# A nanobody against a helical face of an RNA 2',3'-cyclic phosphodiesterase

An exposed isoleucine sits amid charged helical residues on the target, an RNA 2',3'-cyclic phosphodiesterase from a Candidatus Bathyarchaeota archaeon. The binder is a nanobody, numbered sequentially along its chain. All structures and binding changes here come from computation, with none measured experimentally.

Target sequence: MEDVLRVFLAVDFPDGDAKRRVIKVQESLFETDADIKPVEPENLHITLRFLGEIEKDLVERVKVELTKISFQPFNVLFEGVGVFPDLKRINVVWIGIVEGNVELLDLYGKINQALARCGLPPERRGFSPHLTIARVRSRKNIEKLSRRVVELRDVKVGGFVVDSFKLKKSTLTPRGPIYNTLLEVPALK

Starting nanobody: QVQLVESGGGLVQAGGSLRLSCAASRSTLKIVLMGWYRQAPGKQRELVADIFRRGTTLYADSVKGRFTIARDNAKNTAYLQMNSLKPEDTAVYYCNAELGGIDSIRLWGQGTQVTVSS

Structure prediction before any mutation:
Amino acid sequence: MEDVLRVFLAVDFPDGDAKRRVIKVQESLFETDADIKPVEPENLHITLRFLGEIEKDLVERVKVELTKISFQPFNVLFEGVGVFPDLKRINVVWIGIVEGNVELLDLYGKINQALARCGLPPERRGFSPHLTIARVRSRKNIEKLSRRVVELRDVKVGGFVVDSFKLKKSTLTPRGPIYNTLLEVPALK
Amino acid sequence: QVQLVESGGGLVQAGGSLRLSCAASRSTLKIVLMGWYRQAPGKQRELVADIFRRGTTLYADSVKGRFTIARDNAKNTAYLQMNSLKPEDTAVYYCNAELGGIDSIRLWGQGTQVTVSS
């Protein structure tokens, strides 16, 4: 019996015109013939915090503390393709957030306080919210990919209203990760 | 000027299947997206399914697991396989195509009636 779950906290990207524009950006990356794995449309999200593999008992305590969080709904807008770590060594391709960063940071702070009450220490790295859209699997055509990223640095894809966040379970499969919602915490009305 | 030619609609009993087809004429612009929307009497037009040039698909929740969209890029044709049809699937189904790039031009077909009897 598995006693651990691989979990993270996220805002899911809803269906709509903004998601269609994200997919068109992904298609533009594929035109380079780089060896990339796109994030599936159902898996698009903003990561708030990755918890890794934690015990089911701890997951239950985390859920209790997360339900105590209150926040107002807010807009997020996405603009500009970027990469990690840099254009010479692209591993991750993402779209940046140009509106809603203050609100996301505030929500991240509330999450960290709740997790600290569960004995989970704050992350050592800073919070840099973004929308991951693809991961690079090899250096095939990486120069073409780099040029395309630069061409897309100002692309506008729209956004959505953040009206909940979720604790999600990640299950790795040969076809990619499958995410299941363990808890949804709605914003105040 | 790109034209969308639709076929495959009709009347079917609940639980049955239909296959819609939409062929686009030749274009100097890439067809980045093909799909179907539907409009039932008194309702707004709603997405049914999209398929992008490389094969990424989106489905409305109400049709997931029952409908499958596919695309033949060589023929500029999309297909919608509709299985396990329900009376609430009754609507005019409109083929949709988007041309160009991220800022695309949207075109519509004439619509095809699908009627699912109980």
């Amino acid at each position: 019996m598995e006693d651990v779950l691989r979990v993270f906290l996220a805002v899911d990207f809803p269906d709509g015109d903004a998601k269609r524009r994200v997919i068109k950006v992904q298609e533009s990356l594929f035109e380079t013939d780089a060896d990339i794995k796109p994030v599936e449309p159902e898996n698009l999200h903003i990561t708030l915090r990755f918890l890794g593999e934690i015990e089911k008992d701890l997951v239950e305590r985390v859920k209790v503390e997360l339900t105590k969080i209150s926040f107002q709904p807010f807009n997020v807008l996405f603009e500009g393709v970027g990469v990690f770590p840099d254009l010479k060594r692209i591993n991750v391709v993402w779209i940046g957030i140009v509106e809603g960063n203050v609100e996301l940071l505030d929500l991240y702070g509330k999450i960290n306080q709740a997790l600290a009450r569960c004995g989970l220490p704050p992350e050592r790295r800073g919070f840099s919210p973004h929308l991951t859209i693809a991961r690079v699997r090899s250096r095939k055509n990486i120069e073409k990919l780099s040029r395309r990223v630069v061409e897309l640095r100002d692309v506008k894809v729209g956004g959505f209203v953040v009206d909940s966040f979720k604790l999600k379970k990640s299950t790795l499969t040969p076809r990619g990760p499958i995410y299941n919602t363990l808890l949804e915490v709605p914003a105040l009305k | 000027q790109v034209q969308l030619v639709e076929s495959g609609g009709g009347l079917v009993q609940a639980g049955g299947s239909l296959r819609l087809s939409c062929a686009a004429s030749r274009s100097t612009l890439k067809i980045v997206l093909m799909g179907w929307y539907r409009q039932a009497p008194g309702k707004q037009r709603e997405l049914v399914a999209d398929i992008f040039r490389r094969g990424t698909t989106l489905y409305a929740d109400s049709v997931k697991g029952r409908f499958t969209i596919a695309r033949d890029n060589a023929k500029n044709t999309a297909y919608l396989q509709m299985n396990s049809l329900k009376p609430e699937d009754t609507a005019v189904y409109y083929c949709n195509a988007e041309l160009g790039g991220i800022d695309s031009i949207r075109l519509w077909g004439q619509g095809t009636q699908v009627t699912v009897s109980s």

That isoleucine is the target's Ile23, which forms a nonpolar patch with Pro41. Its helix also presents basic Arg20, Arg21 and Lys24, then acidic Glu27 and Glu31. The nanobody covers the patch with CDR2 and meets the basic residues largely with CDR3. Each variant is made from the template, the best design so far.

## CDR2 and the neighboring loops

The first variant changes the nanobody's Gly55 to Asp, at a CDR2 position that only grazes the target's Glu27. Computed binding goes up, and this becomes the template. The aspartate is just as peripheral, so the contacts do not explain the gain.

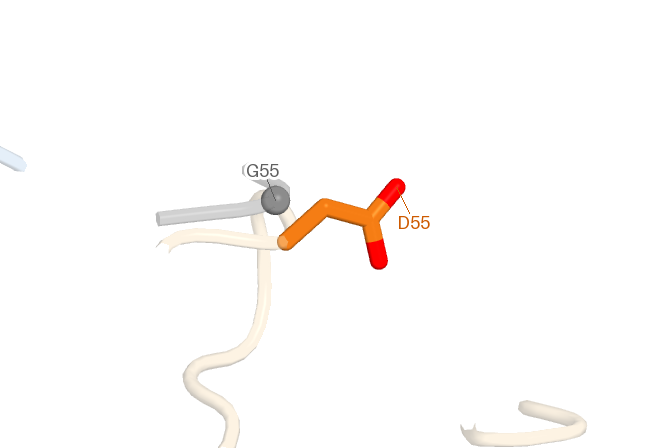
Gly55 to Asp, with no target residue near enough to draw; close-ups show old side chains in gray, new ones in orange and target residues in blue. Here and below, any dashes link polar atoms that lie close in one sampled model; some don't hold up in repeat predictions, and the text doesn't count them.

In CDR3, Ile102 to Glu is paired with Ser104 to Glu. The isoleucine lies against the target's Lys24, Val25 and Val155, and the serine hydrogen-bonds to Lys24. Predicted affinity falls sharply, and the model cannot place the variant reliably. Acids might seem suited to a basic stretch, but a carboxylate is probably a poor partner for two valines.

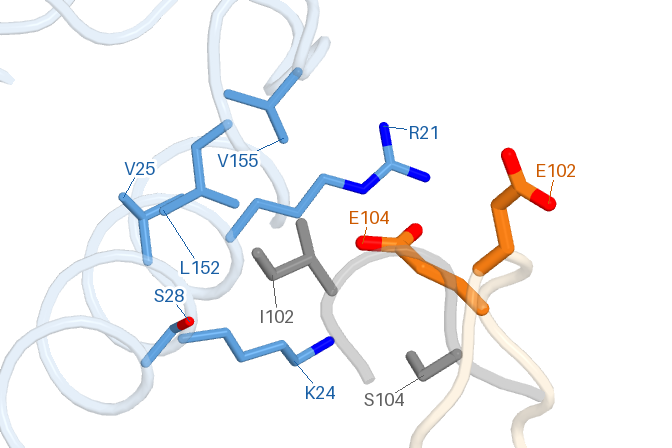
Ile102 to Glu and Ser104 to Glu, overlaid on the template's pose near target Arg21, Lys24, Val25 and Val155.

Next come Phe52 to Asn and Arg54 to His. The phenylalanine rests among the target's Arg20, Ile23, Lys24 and Glu27, while the arginine makes a backbone hydrogen bond to Glu27 and leans on it and Phe30. The pair is predicted to be severely damaging, leaving no dependable binding geometry. Losing a central ring that covers Ile23 and the hydrocarbon stems of charged residues is a plausible cause, though the histidine may contribute.

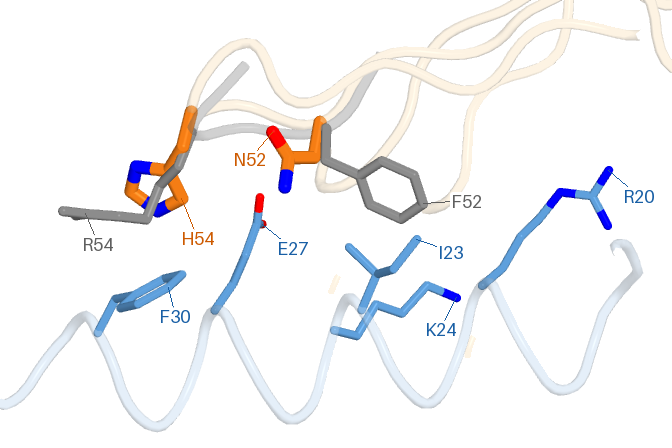
Phe52 to Asn and Arg54 to His, overlaid on the template's pose by target Arg20, Ile23, Lys24, Glu27 and Phe30.

Val32 to Ile, in CDR1, comes with Arg53 to Tyr. The valine touches the target's Lys24, and the arginine now only brushes Glu27. Together they are expected to enhance affinity, and both join the template. Ile32 reaches Glu27 as well as Lys24, while Tyr53 stays marginal. The extra carbon may fill a small gap, but neither mutation can be credited separately.

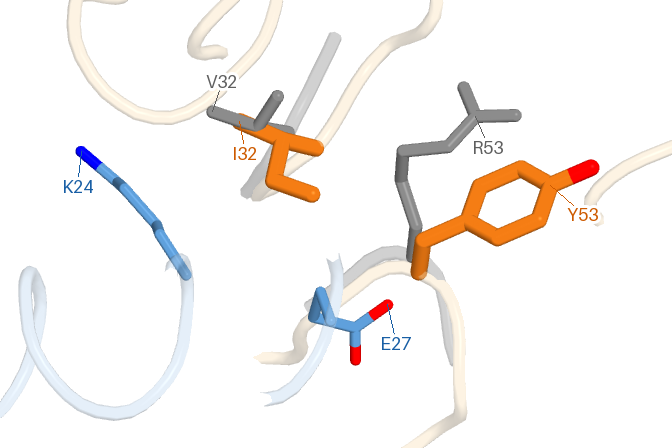
Val32 to Ile and Arg53 to Tyr, with target Lys24 and Glu27.

The following variant takes Ile32 to Tyr and Leu58 to Met. Ile32 has the contacts just described, and Leu58 covers the target's Ile23 and Pro41. Computed binding goes down steeply. Tyr32 leaves Lys24 and Glu27 to hydrogen-bond with Glu31, and Met58 keeps Ile23 but trades Pro41 for Asp15, Lys19 and Arg20. The nanobody's Gly101 gains a backbone hydrogen bond to Lys24, yet the new bonds apparently cannot make up for the displaced packing.

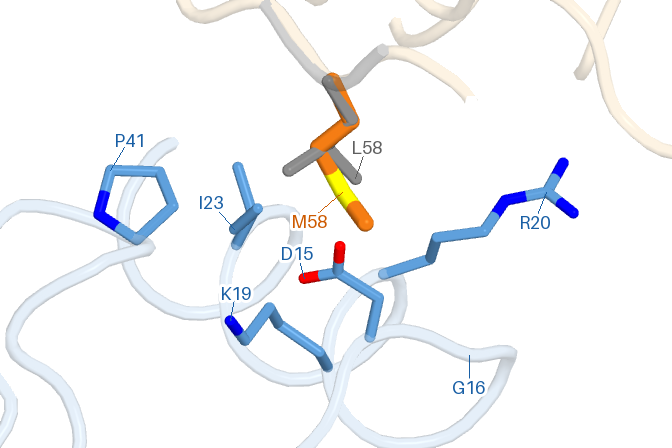
Leu58 to Met among target Asp15, Lys19, Arg20, Ile23 and Pro41.

Leu58 to Ile, on the same patch, is combined with Glu98 to Met, at a CDR3 residue salt-bridged to the target's Lys24. This is expected to reduce affinity greatly, and no trustworthy complex emerges. Methionine cannot pair with the lysine's charge, and isoleucine branches closer to the backbone than leucine; either could matter.

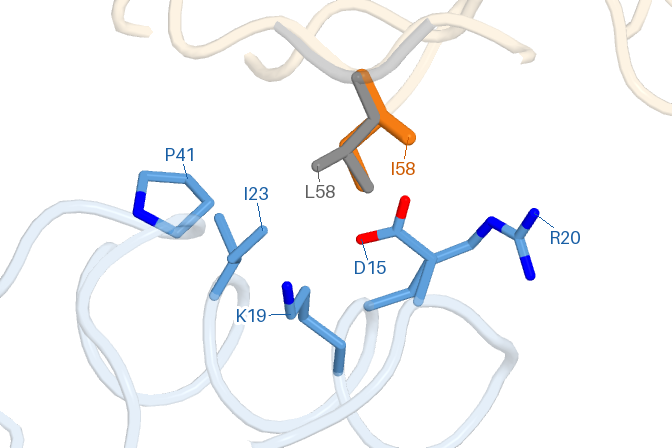
Leu58 to Ile, overlaid on the template's pose beside target Arg20, Ile23 and Pro41.

## The rim around the target's Glu27 and Glu31

Tyr53 to Ser and Thr56 to Arg replace a residue that skims the target's Glu27 and one that sits against Ile23 and Pro41. Predicted affinity falls a long way. Ser53 hydrogen-bonds to Glu27, and Arg56 leaves the patch to salt-bridge with Glu27 and contact Gln26 and Phe30. The nanobody's Ile102 picks up the target's Ser28, but the pairing of its Lys30 with Glu31 breaks, Ile32 loses Glu27 and Phe52 loses Lys24. The new polar contacts seem to come at the price of the original seating.

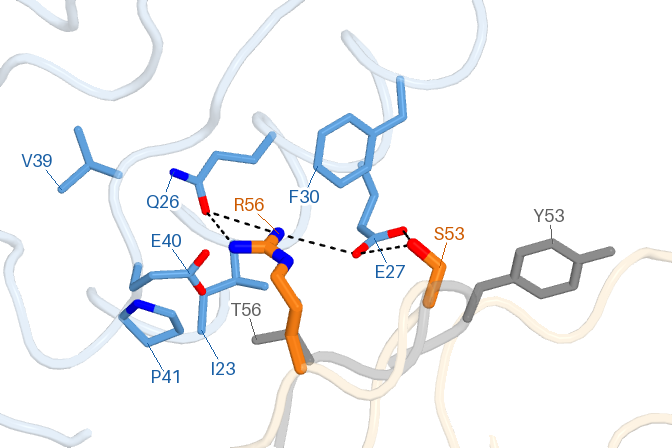
Tyr53 to Ser and Thr56 to Arg, with target Ile23, Gln26, Glu27, Phe30 and Pro41.

Lys30 to Arg alters the CDR1 residue paired with the target's Glu31, and Tyr53 to Arg restores the starting residue near Glu27. The combination is predicted to be strongly damaging. Arg30 keeps the salt bridge, Arg53 only grazes the two glutamates, and the nanobody's Ile32 slips off Glu27. These modest shifts do not readily account for so large a drop.

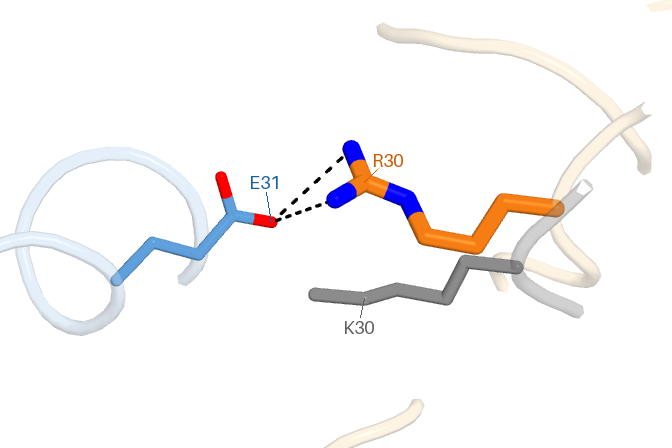
Lys30 to Arg opposite target Glu31.

Arg54 to Val is tested alone, at the position that bonds through its backbone to the target's Glu27 and touches Phe30. Computed binding goes far down, with no reliable placement of the nanobody. A branched, wholly nonpolar side chain may sit badly by the carboxylate or distort the loop that makes the bond.

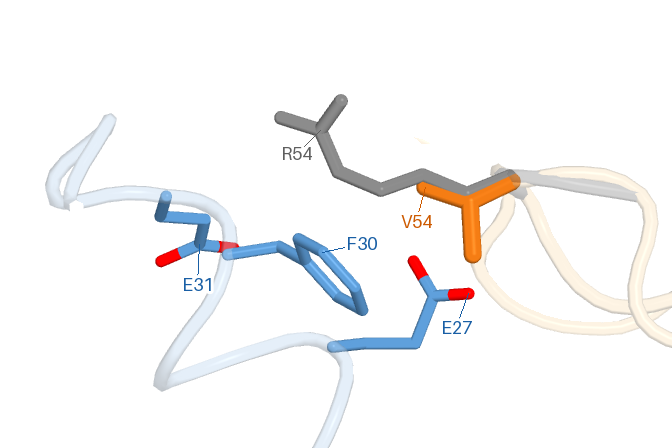
Arg54 to Val, overlaid on the template's pose near target Glu27, Phe30 and Glu31.

## The nonpolar patch and its charged flanks

Leu58 to Tyr changes the cover over the target's Ile23 and Pro41, while Asp103 to Arg changes the CDR3 partner of Arg21. Predicted affinity falls heavily, and the binding mode becomes uncertain. Two arginines would repel where there was a salt bridge, and tyrosine may be too bulky for the patch.

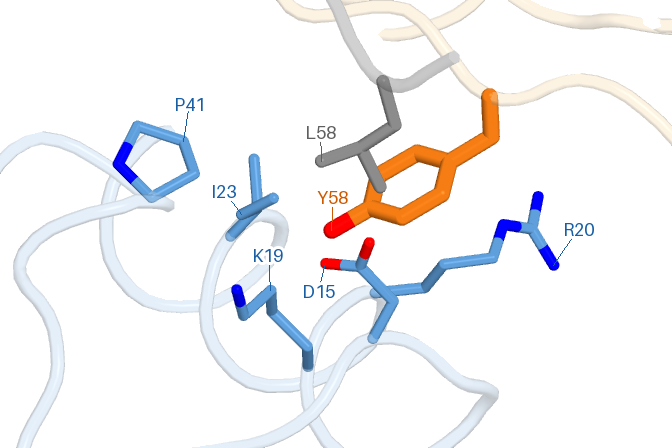
Leu58 to Tyr near target Asp15, Lys19, Arg20, Ile23 and Pro41.

Another variant combines Tyr53 to Phe, at the fringe of the target's Glu27, with Leu58 to Val, over Ile23 and Pro41. It is expected to reduce affinity. Phe53 remains peripheral, and Val58 holds Pro41 but no longer reaches Ile23. That shortfall is the likelier cause, and a new salt bridge from the nanobody's Arg106 to the target's Asp17 does not rescue the design.

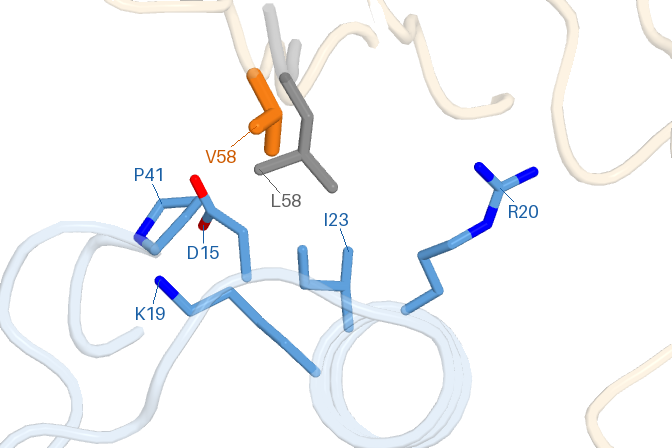
Leu58 to Val, with target Ile23, Pro41 and their neighbors.

Tyr53 to Glu, by itself, replaces the ring that brushes the target's Glu27. The mutation is predicted to be very damaging, and the model finds no convincing complex. Repulsion from Glu27 and Glu31 is a reasonable inference: even a residue with little direct contact feels nearby charges.

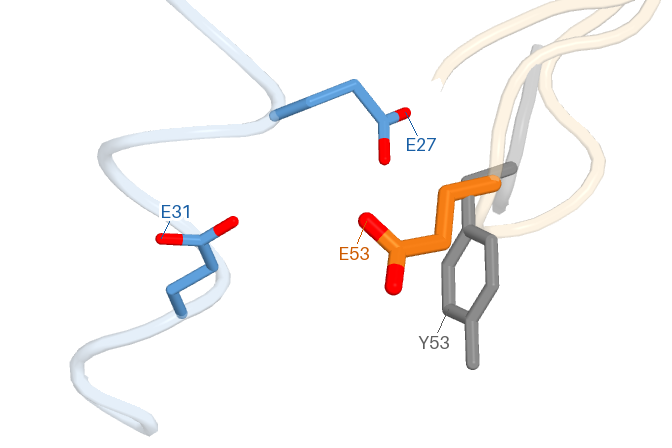
Tyr53 to Glu near target Glu27 and Glu31.

Thr56 to Phe and Thr57 to Val alter adjacent CDR2 residues, the first against the target's Ile23 and Pro41, the second just skimming Pro41. Computed binding goes down by a wide margin. Phe56 spreads across Ile23, Glu27, Phe30, Pro38 and Pro41, while Val57 makes no lasting contact. As with arginine at 56, the nanobody's Ile32 loses Glu27 and Phe52 loses Lys24, suggesting that bulk here levers its neighbors off the helix.

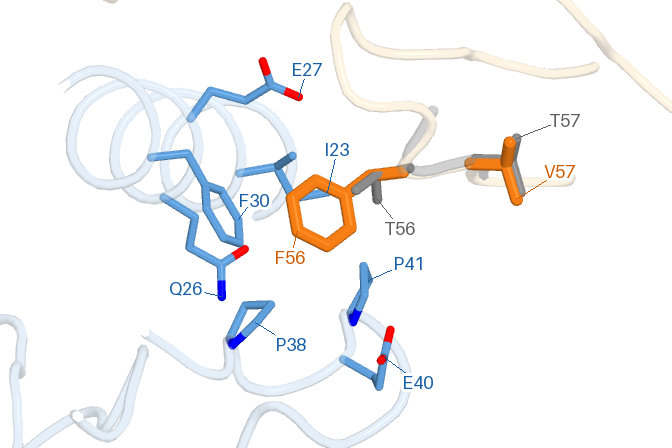
Thr56 to Phe and Thr57 to Val, with target Ile23, Glu27, Phe30, Pro38 and Pro41.

Asp50 to Ser, at the nanobody's salt bridge to the target's Arg20, accompanies Tyr53 to Trp, near Glu27. Predicted affinity falls. Ser50 has no steady partner, Trp53 stays on the margin, and the nanobody's Ile102 loses the target's Val155. The missing charge pair is the simplest explanation, although it is not isolated.

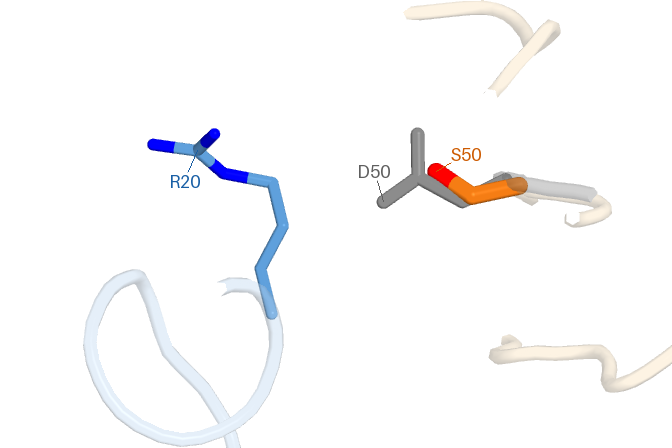
Asp50 to Ser opposite target Arg20.

## CDR1 and CDR2 along the helix

Leu33 to Val shortens a CDR1 residue that lightly touches the target's Arg20 and Lys24, and Arg54 to Ser shortens the one against Glu27 and Phe30. The pair is predicted to be advantageous and becomes the template. Val33 remains a light contact. Ser54 keeps the backbone bond and the touch on Phe30, and adds a side-chain hydrogen bond to Glu27. A small hydroxyl may suit this spot where valine does not, though the gain belongs to both mutations together.

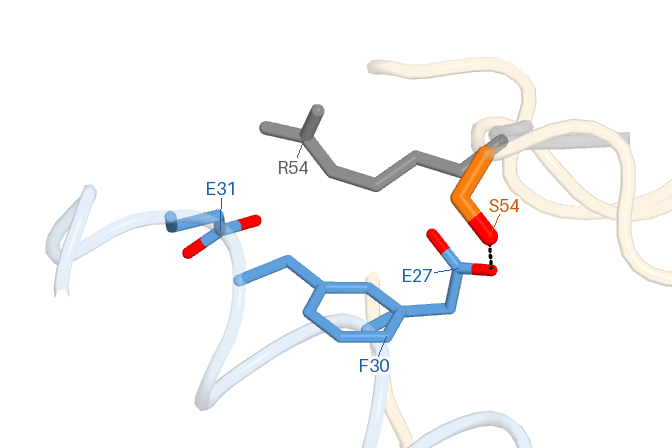
Arg54 to Ser, with target Glu27, Phe30 and Glu31.

Lys30 to Arg now appears alone, again at the salt bridge to the target's Glu31. It is predicted to be tolerated, with essentially no change, and the template keeps lysine. Arginine preserves the bridge and lies more closely along Glu31, so either base seems adequate. This hints that the earlier drop owed more to Arg53 or the combination, although the template has since changed.

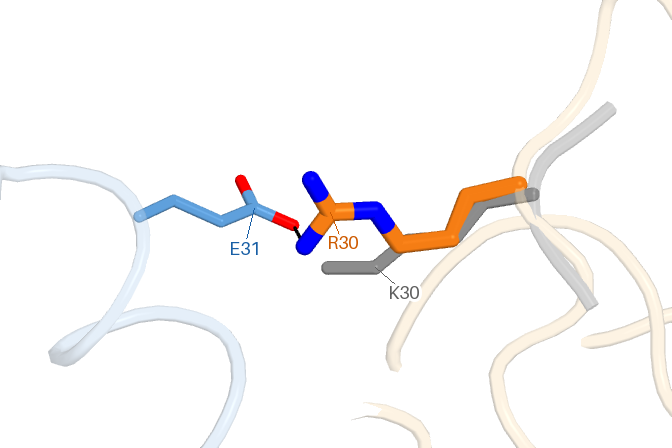
Lys30 to Arg beside target Glu31.

Phe52 to Tyr adds a hydroxyl to the ring among the target's Arg20, Ile23, Lys24 and Glu27, and comes with Tyr53 to Glu at the acidic rim. Computed binding goes down drastically, and the nanobody's position is unresolved. Glu53 did as much alone, so little can be concluded about Tyr52.

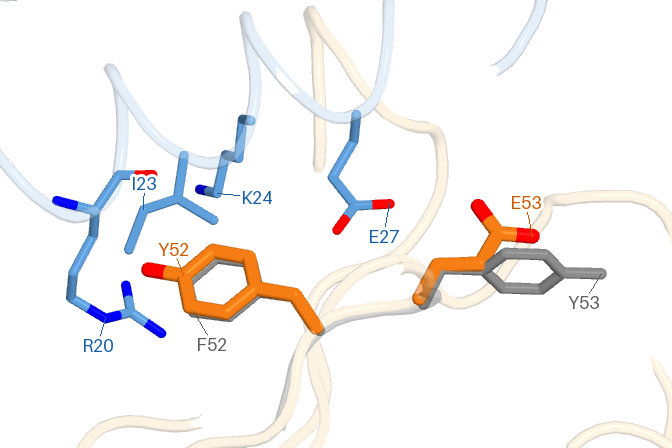
Phe52 to Tyr and Tyr53 to Glu, overlaid on the template's pose by target Arg20, Ile23, Lys24 and Glu27.

Val33 to Leu reverses the shortening near the target's Arg20 and Lys24, while Leu58 to Ile reshapes the contact with Ile23 and Pro41. These are expected to reduce affinity, and the template stands. Ile58 keeps both partners, and Leu33 grazes only Arg20. The nanobody's Phe52 loses Lys24, and its Glu98 loses a salt bridge that the template makes to Arg20. Those losses may outweigh the relief of moving its Asp61 away from the target's like-charged Asp15.

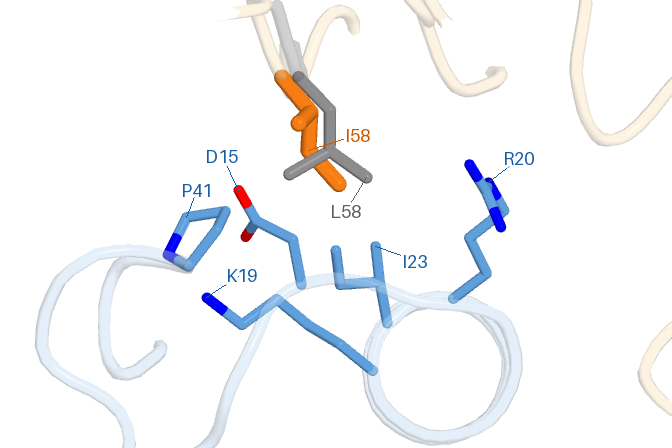
Leu58 to Ile, with target Lys19, Arg20, Ile23 and Pro41.

## What the target wants from a binder

The best design carries Val32 to Ile, Leu33 to Val, Arg53 to Tyr, Arg54 to Ser and Gly55 to Asp. Its computed binding is far above that of the starting nanobody, and its interface is modelled with confidence.

Final nanobody: QVQLVESGGGLVQAGGSLRLSCAASRSTLKIIVMGWYRQAPGKQRELVADIFYSDTTLYADSVKGRFTIARDNAKNTAYLQMNSLKPEDTAVYYCNAELGGIDSIRLWGQGTQVTVSS

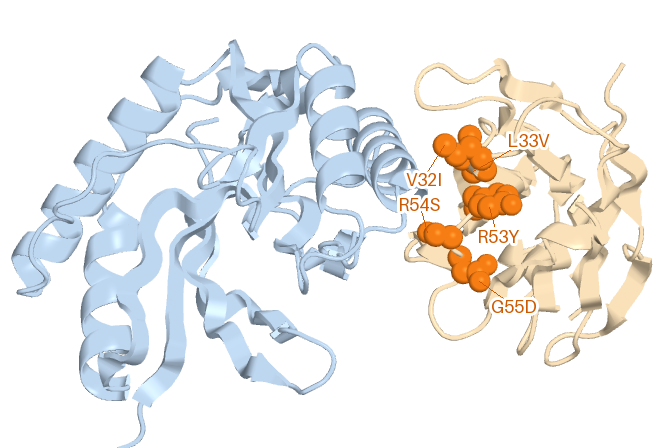
The whole final complex, with the target in pale blue, the nanobody in pale orange and side chains that differ from the start as orange spheres.

The predictions favor a closely fitted center: the binder's Phe52 over the target's Ile23 and neighboring side-chain stems, with compact Thr56 and Leu58 against Ile23 and Pro41. Every variant replacing one of these ranks lower, though each carries a second mutation. Aliphatic Ile32 suits the stems of Lys24 and Glu27, and Ile102 suits Val25 and Val155.

Around this center, the predictions favor complementary polar groups: the binder's acids at 50, 98 and 103 facing Arg20, Lys24 and Arg21, a base at 30 facing Glu31, and serines at 54 and 104 bonding to Glu27 and Lys24. Val33, Tyr53 and Asp55 belong to the preferred design despite little direct contact.

The clearest things to avoid are glutamate at 53 and valine at 54, each predicted to be very damaging alone. Paired mutations also argue against bulk at 56, removing the acids, and adding contacts that unseat the packing along the helix.